# Side-chain replacements in a minibinder against ferredoxin Fer2

The target is the ferredoxin Fer2, a member of a family of iron-sulfur electron carriers. Its modelled binding site consists mostly of loops, which present a mixture of hydrophobic, polar and charged side chains beside an acidic stretch of helix.

Target sequence: MTGDQLPNIKVGRDAARDEGMDGEEETVTVEYLNYRVLVERDWDVEDEDLFEKAANTELDDTDHGTMEVGEYDYLLEAAEDHGYAWPFECRAASCANCAAFIKAGEVKMDMNLFLTDEEIEEMDLRLTCVAMPRSEGVKLVYGARRSDYLQQVVGEREV

Starting binder: SRSYYRRMRKRFKSERDYDIWVLRKFIRELRDLIRTTTSPAHRARYQRNLRKLQRLLAEVLRRPQ

A model of the two together, with the target as the first chain:
């Protein structure tokens, strides 16, 4: 009957019901790593020691570091507020240019009109333009659009 | 600014009201993208997504409060 997948959104009361992050000044620390580093150093996004290797490598803060993110802040906007130019295009959950791999912690999207359930559930992909942190200890690899998988899939899906 | 949007998100006391706010926000964003994009393929995708969100908003508005 339907070939269309409804948006993978939980339109909800996270702001009103997330008692663990209900403070107006509450933030969590998000550790980020640029996918370009993986390409340059021939690292795999599935490496168990990915963030350990990054920490032991002298990398610019734009490529690896931490930032404070509020519970209602979209990750892309938080990066921009810290002066970083993470990739994006639509800002409306309708492409994968802002995608990141979530390697630790929990992240929730307000909207999703592009990623499949498998990409979200099995590959841990999220769209940073609409994604908010939902736990301590969030670690992510931004710039996932550069991955071989997304380069192939995005080209096929945007036609 | 960011502070304004953060305060707006905190004001919703029900899942229904938050859902409506989110859906209306992204309907507006999609309308803007449709107006400004120069790519016919991208415009078609945004139009399909707009229709999906309009249907979902209608469904949410029918929920009991």
């Amino acid at each position: 009957m339907t070939g269309d997948q409804l948006p993978n959104i939980k339109v909800g009361r996270d702001a009103a019901r997330d008692e663990g992050m209900d403070g107006e000044e509450e933030t969590v620390t998000v550790e980020y790593l640029n996918y370009r580093v993986l390409v340059e150093r021939d690292w795999d996004v599935e490496d168990e020691d990915l963030f350990e290797k990054a920490a032991n490598t002298e990398l610019d803060d734009t490529d690896h570091g931490t930032m404070e993110v509020g519970e209602y802040d979209y990750l892309l906007e938080a990066a921009e507020d810290h002066g970083y130019a993470w990739p994006f295009e639509c800002r409306a959950a309708s492409c994968a240019n802002c995608a990141a791999f979530i390697k630790a912690g929990e992240v929730k999207m307000d909207m999703n009109l592009f990623l499949t359930d498998e990409e979200i559930e099995e590959m841990d992909l999220r769209l940073t333009c609409v994604a908010m942190p939902r736990s301590e200890g969030v670690k992510l690899v931004y710039g996932a659009r550069r991955s071989d998988y997304l380069q192939q899939v995005v080209g096929e899906r945007e036609v | 600014s960011r502070s304004y949007y953060r305060r707006m998100r905190k004001r919703f006391k029900s899942e229904r009201d938050y859902d409506i706010w989110v859906l209306r926000k992204f309907i507006r964003e999609l309308r803007d993208l449709i107006r400004t994009t120069t790519s016919p393929a991208h415009r078609a995708r945004y139009q399909r997504n707009l229709r999906k969100l309009q249907r979902l908003l209608a469904e949410v508005l029918r929920r009991p409060q």

The binder has 65 residues and three helices. Helix 1 lies against target Tyr72, Tyr74, Glu77 and Asp81, while helices 2 and 3 cover the target loops bearing Cys90 to Ser94 and Asp110 to Phe114.

All structures and effects on binding described here are inferred by computation, not measured. Each mutant is made from and compared with the reference, the best design so far, which is initially the starting binder.

## F12V/F26W

The F12V/F26W mutant comes out far behind in the prediction. On binder helix 2, Phe26 rests against target Ala92, Met111 and Val130. Tryptophan keeps these partners and adds target Asp110, but the binder shifts and its Val22 leaves that aspartate. The larger ring may fit poorly, although its effect cannot be separated from that of the loop replacement F12V.

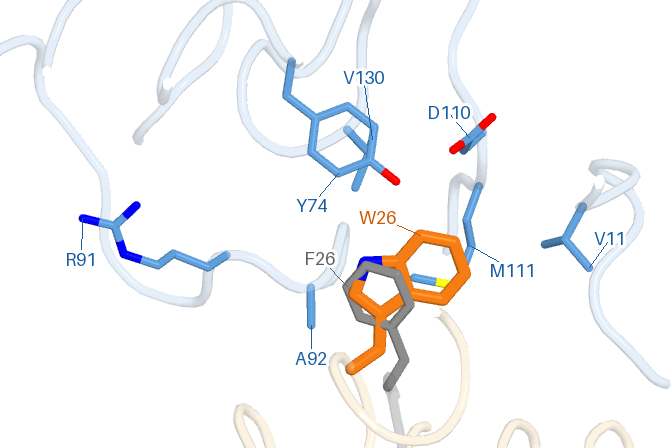
F26W is shown with the old side chain gray, the new one orange, and target residues, including Ala92, Met111 and Val130, blue. Dashes in these pictures mark polar contacts in a single prediction; the discussion ignores those that don't recur across predictions.

## F26I/L33F

With F26I/L33F, the modelled interface deteriorates sharply. Binder Ile26 only grazes target Ala92 and Met111, while Phe33 keeps target Cys90 and adds Glu89. The binder moves, and its Arg9 loses a hydrogen bond to the backbone of target Tyr72. Branched isoleucine plausibly covers the hydrophobic patch less well than a flat ring, but either replacement could be responsible.

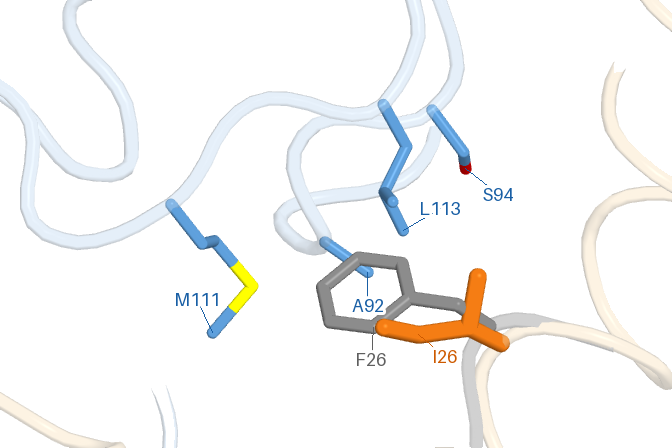
F26I is shown near target Ala92 and Met111, with the old binder superimposed on the new pose.

## Y18H

Y18H leaves the prediction essentially unchanged. Tyr18, on binder helix 2, lies against target Asp110 and hydrogen-bonds to it. Histidine meets target Gly12 instead, while binder Arg9 forms a salt bridge to the aspartate. A compact polar ring appears acceptable here.

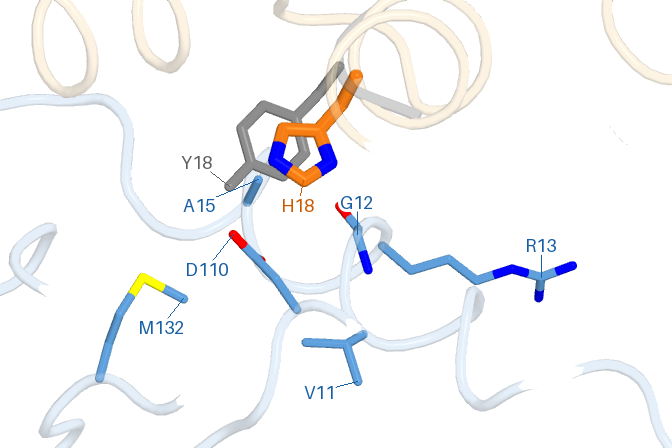
Y18H is shown among target Gly12, Arg13 and Asp110.

## K52E

The predicted effect of K52E is neutral. Lys52, on binder helix 3, has no lasting partner, and glutamate reaches target Ile9. A charged side chain probably gains little from this hydrophobic neighbour.

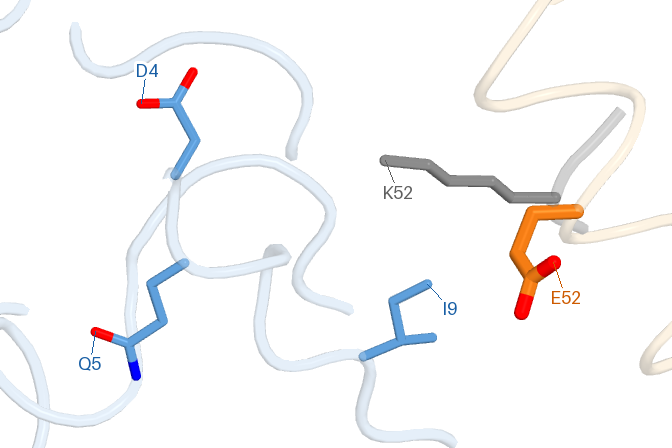
K52E appears beside target Asp4, Gln5 and Ile9.

## S14E/E15G

S14E/E15G comes out about level with the reference. These binder positions, at the entrance to helix 2, at most brush the target's N-terminal region before or after replacement, which suggests that they contribute little.

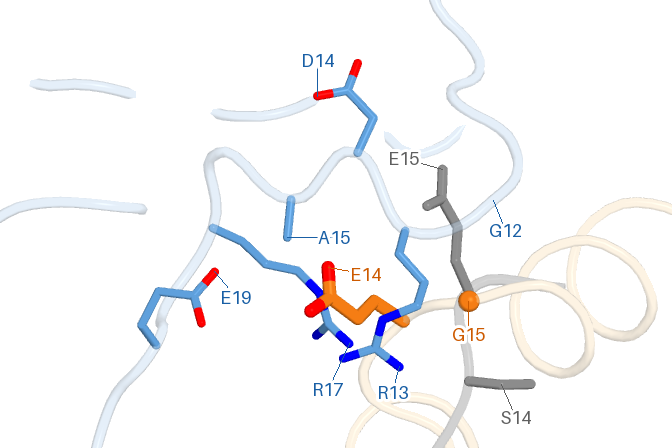
S14E/E15G is shown near target Gly12 to Ala15, with the old binder overlaid on the new pose.

## S14E/R45M

Combining S14E with R45M makes no appreciable difference to the prediction. On binder helix 3, Arg45 lies against target Phe114 and Glu158, whereas methionine settles against target Ser94. Binder position 14 remains without a stable contact.

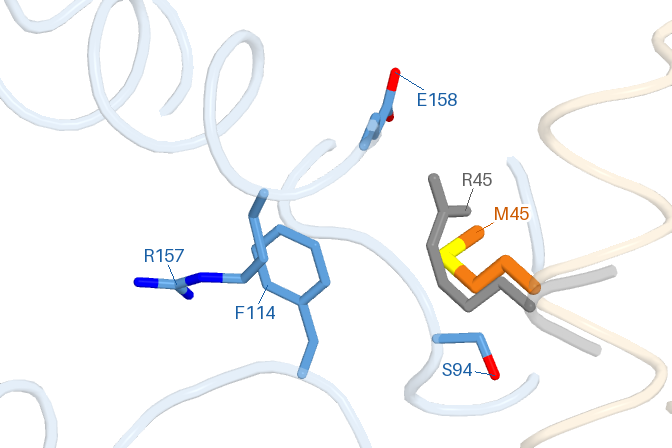
R45M is shown with target Ser94, Phe114 and Glu158.

## Y46N

Y46N has a negative predicted effect. The ring of Tyr46, on binder helix 3, covers target Cys90 and Ser94, but the shorter asparagine scarcely reaches the serine. The binder shifts, and its Asn49 loses a hydrogen bond to target Ser94. The ring therefore seems both to supply packing and to hold a neighbouring polar contact in place.

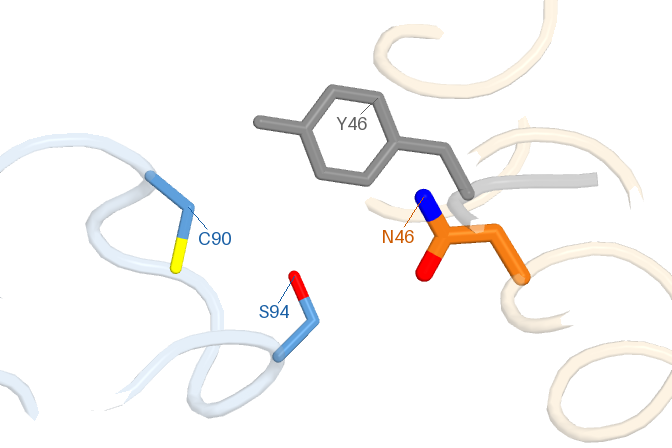
Y46N faces target Cys90 and Ser94.

## S14D/R45L

The modelled interface holds steady with S14D/R45L. Binder Asp14 finds no partner, and Leu45 gives up the arginine's contacts for a glancing one with target Ser94. Those contacts are apparently dispensable.

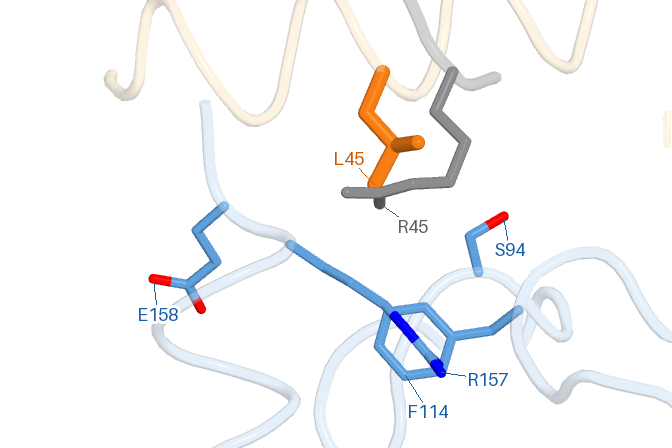
R45L appears with target Ser94, Phe114 and Glu158.

## K13Q/K25V

K13Q/K25V roughly ties with the reference in the prediction. The two binder lysines only skim target Ala16 and Tyr74, respectively, and their replacements make no lasting contact. Binder Arg2 loses its salt bridge to target Asp81 as Arg9 gains one to target Glu77, perhaps an even exchange.

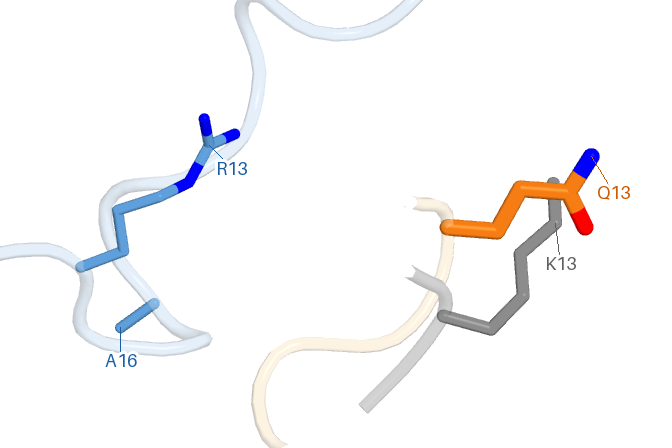
K13Q is shown near target Arg13 and Ala16.

## Y18W

The predicted effect of Y18W is strongly negative. Tryptophan lies against target Val11 and gives up the tyrosine's hydrogen bond and packing with target Asp110, which also loses binder Val22. Since histidine forgoes the same hydrogen bond without penalty, the bulk of the indole may be part of the problem.

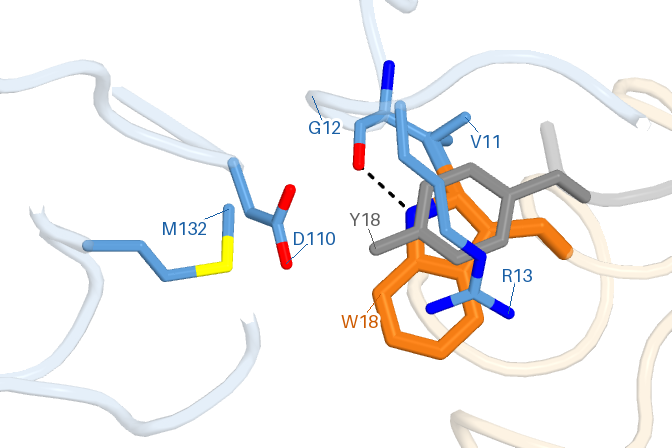
Y18W is shown among target Val11, Asp110 and Met132.

## E29D

Shortening binder Glu29 through E29D has little predicted effect. Both acids sit at the fringe of the target loop around Ala92, so little contact appears to be at stake.

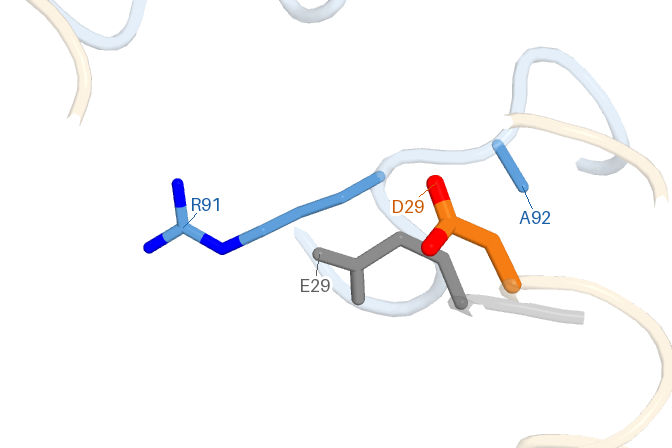
E29D lies beside target Arg91 and Ala92.

## S14G

S14G comes out neither ahead nor behind in the prediction. Neither residue in this binder loop engages the target steadily, and the starting binder remains the reference.

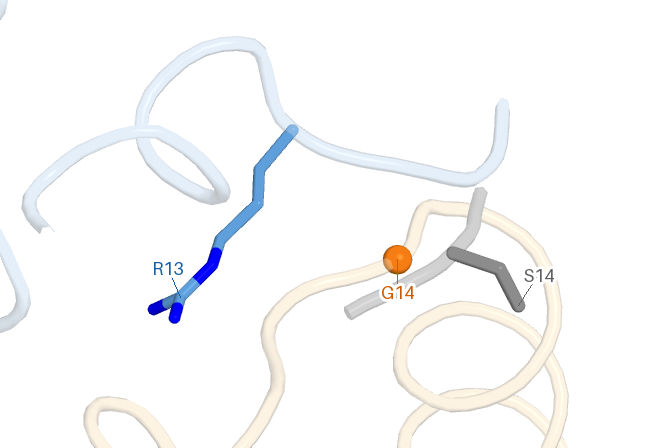
S14G is shown with target Arg13.

## L30H

With L30H, the modelled interface improves. Leu30, on binder helix 2, only brushes target Ala92, Ser94 and Leu113. Histidine sits against the alanine and hydrogen-bonds to the serine, while the binder repositions and its Arg9 pairs with target Glu77. A ring with polar nitrogens probably suits this spot because it can both pack and satisfy a hydroxyl group, which leucine cannot. L30H is carried forward in the new reference.

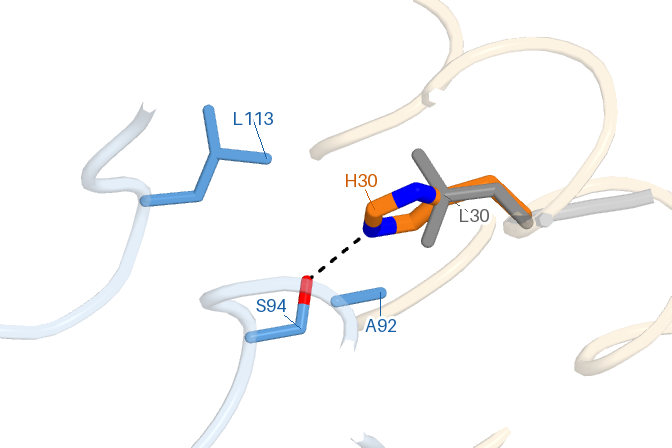
L30H faces target Ala92, Ser94 and Leu113.

## Y18R/N49V

Y18R/N49V falls far behind the L30H reference in the prediction. Binder Arg18 forms a salt bridge to target Asp110 but lacks the tyrosine's packing. Binder Val49 keeps target Leu113 but cannot reproduce the asparagine's hydrogen bond to target Ser94, and the pose changes. Either loss may outweigh the new charge pair.

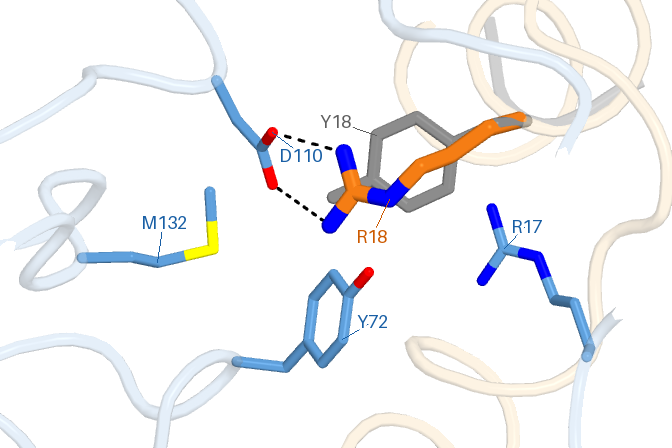
Y18R is shown near target Asp110 and Met132, with the old binder superimposed on the new pose.

## F12I/W21F

The F12I/W21F mutant comes out ahead in the prediction. Neither binder position touches the target steadily before or after, so direct contacts do not explain the gain. Elsewhere, binder Arg2 gains a salt bridge to target Glu77 as Arg9 loses one, and binder Arg6 meets target Tyr72. The smaller side chains may alter how helix 1 sits. Neither can be credited alone, and both join L30H in the reference.

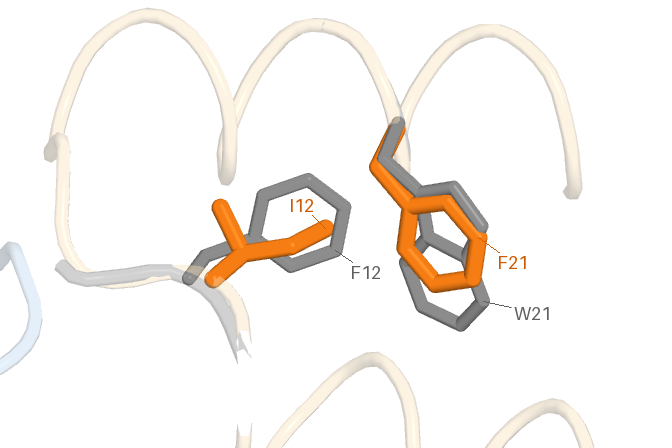
F12I/W21F is shown with the old binder overlaid on the new pose and no target residue near enough to draw.

## K13T/Y18E

Under K13T/Y18E, the modelled interface deteriorates. Binder Thr13 gains contact with target Ala15, but Glu18 leaves target Arg13 and Asp110 for Val11. Binder Arg9 also loses its hold on the target's Tyr72 backbone and Tyr74. Removing a ring and placing an acid near an aspartate is a plausible cause, though Y18E is not tested alone.

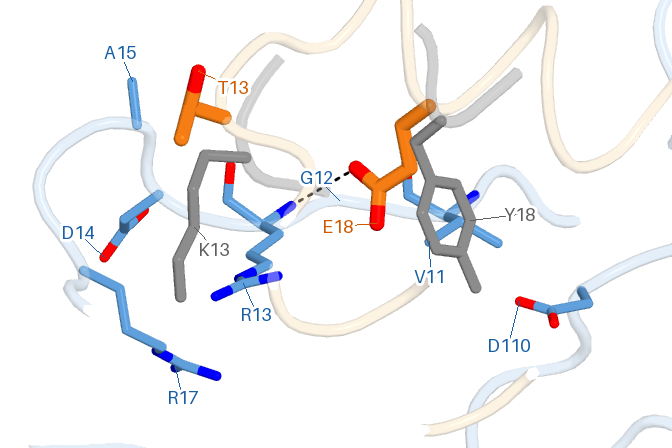
K13T/Y18E appears with target Val11, Arg13, Ala15 and Asp110.

## Y18P/Y46Q

Y18P/Y46Q has a large negative predicted effect. Binder Pro18 makes no stable contact and may disturb helix 2, while Gln46 hardly reaches target Cys90 and Ser94. The binder shifts, and new bonds from its Tyr5 and Arg9 to target Asp110 apparently cannot make up for the two missing rings.

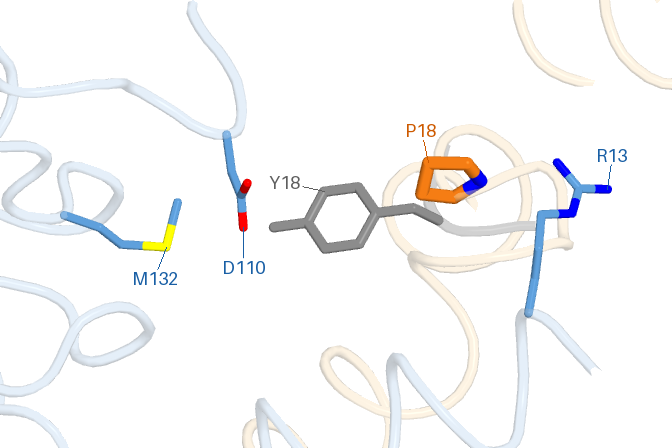
Y18P is shown with target Arg13, Asp110 and Met132.

## E15L

The prediction is about the same with E15L. Binder Glu15 only skims target Ile9 and Val11, and leucine finds no lasting contact despite these hydrophobic neighbours. The reference is retained.

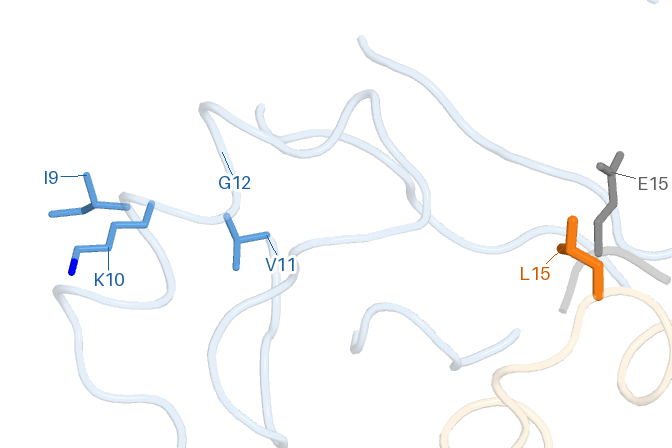
E15L lies near target Ile9 to Gly12.

## What Fer2 asks of a binder

The best design of the series carries F12I/W21F/L30H and comes out far ahead of the starting binder, with a confidently predicted interface.

Final binder: SRSYYRRMRKRIKSERDYDIFVLRKFIREHRDLIRTTTSPAHRARYQRNLRKLQRLLAEVLRRPQ

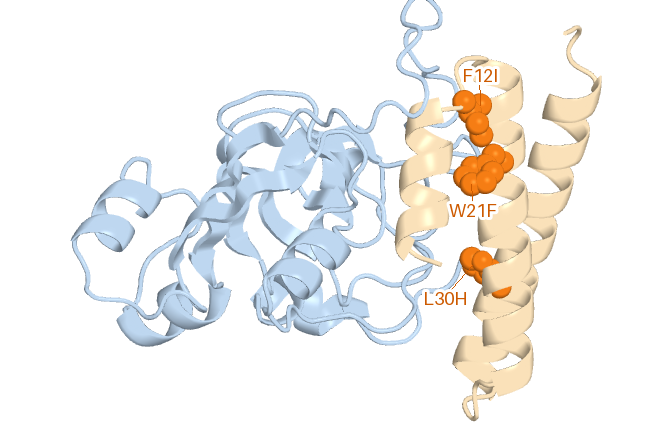
The final complex shows the target in pale blue and the binder in pale orange, with the F12I/W21F/L30H side chains as orange spheres.

The predictions favor a hydrophobic centre, with binder Phe26 against target Ala92, Met111 and Val130, binder Leu33 against target Cys90, and binder Leu53 against target Met111 and Leu113. Around target Ser94, they favor packing combined with hydrogen bonding, supplied by the binder's aromatic Tyr46 and polar His30 and Asn49. Binder position 18, near target Asp110, suits a modest polar ring, either tyrosine or histidine.

On helix 1, binder Arg2 and Arg6 complement target acids, and Arg9 bonds to the backbone of target Tyr72. Away from the target, binder Ile12 and Phe21 are favored as a pair, while positions 14, 15, 29, 45 and 52 tolerate the replacements tried.

The predictions argue most directly against enlarging binder Tyr18 to tryptophan or shortening Tyr46 to asparagine. Double mutants also suggest keeping a ring at position 18, phenylalanine at 26 and a hydrogen-bonding side chain at 49.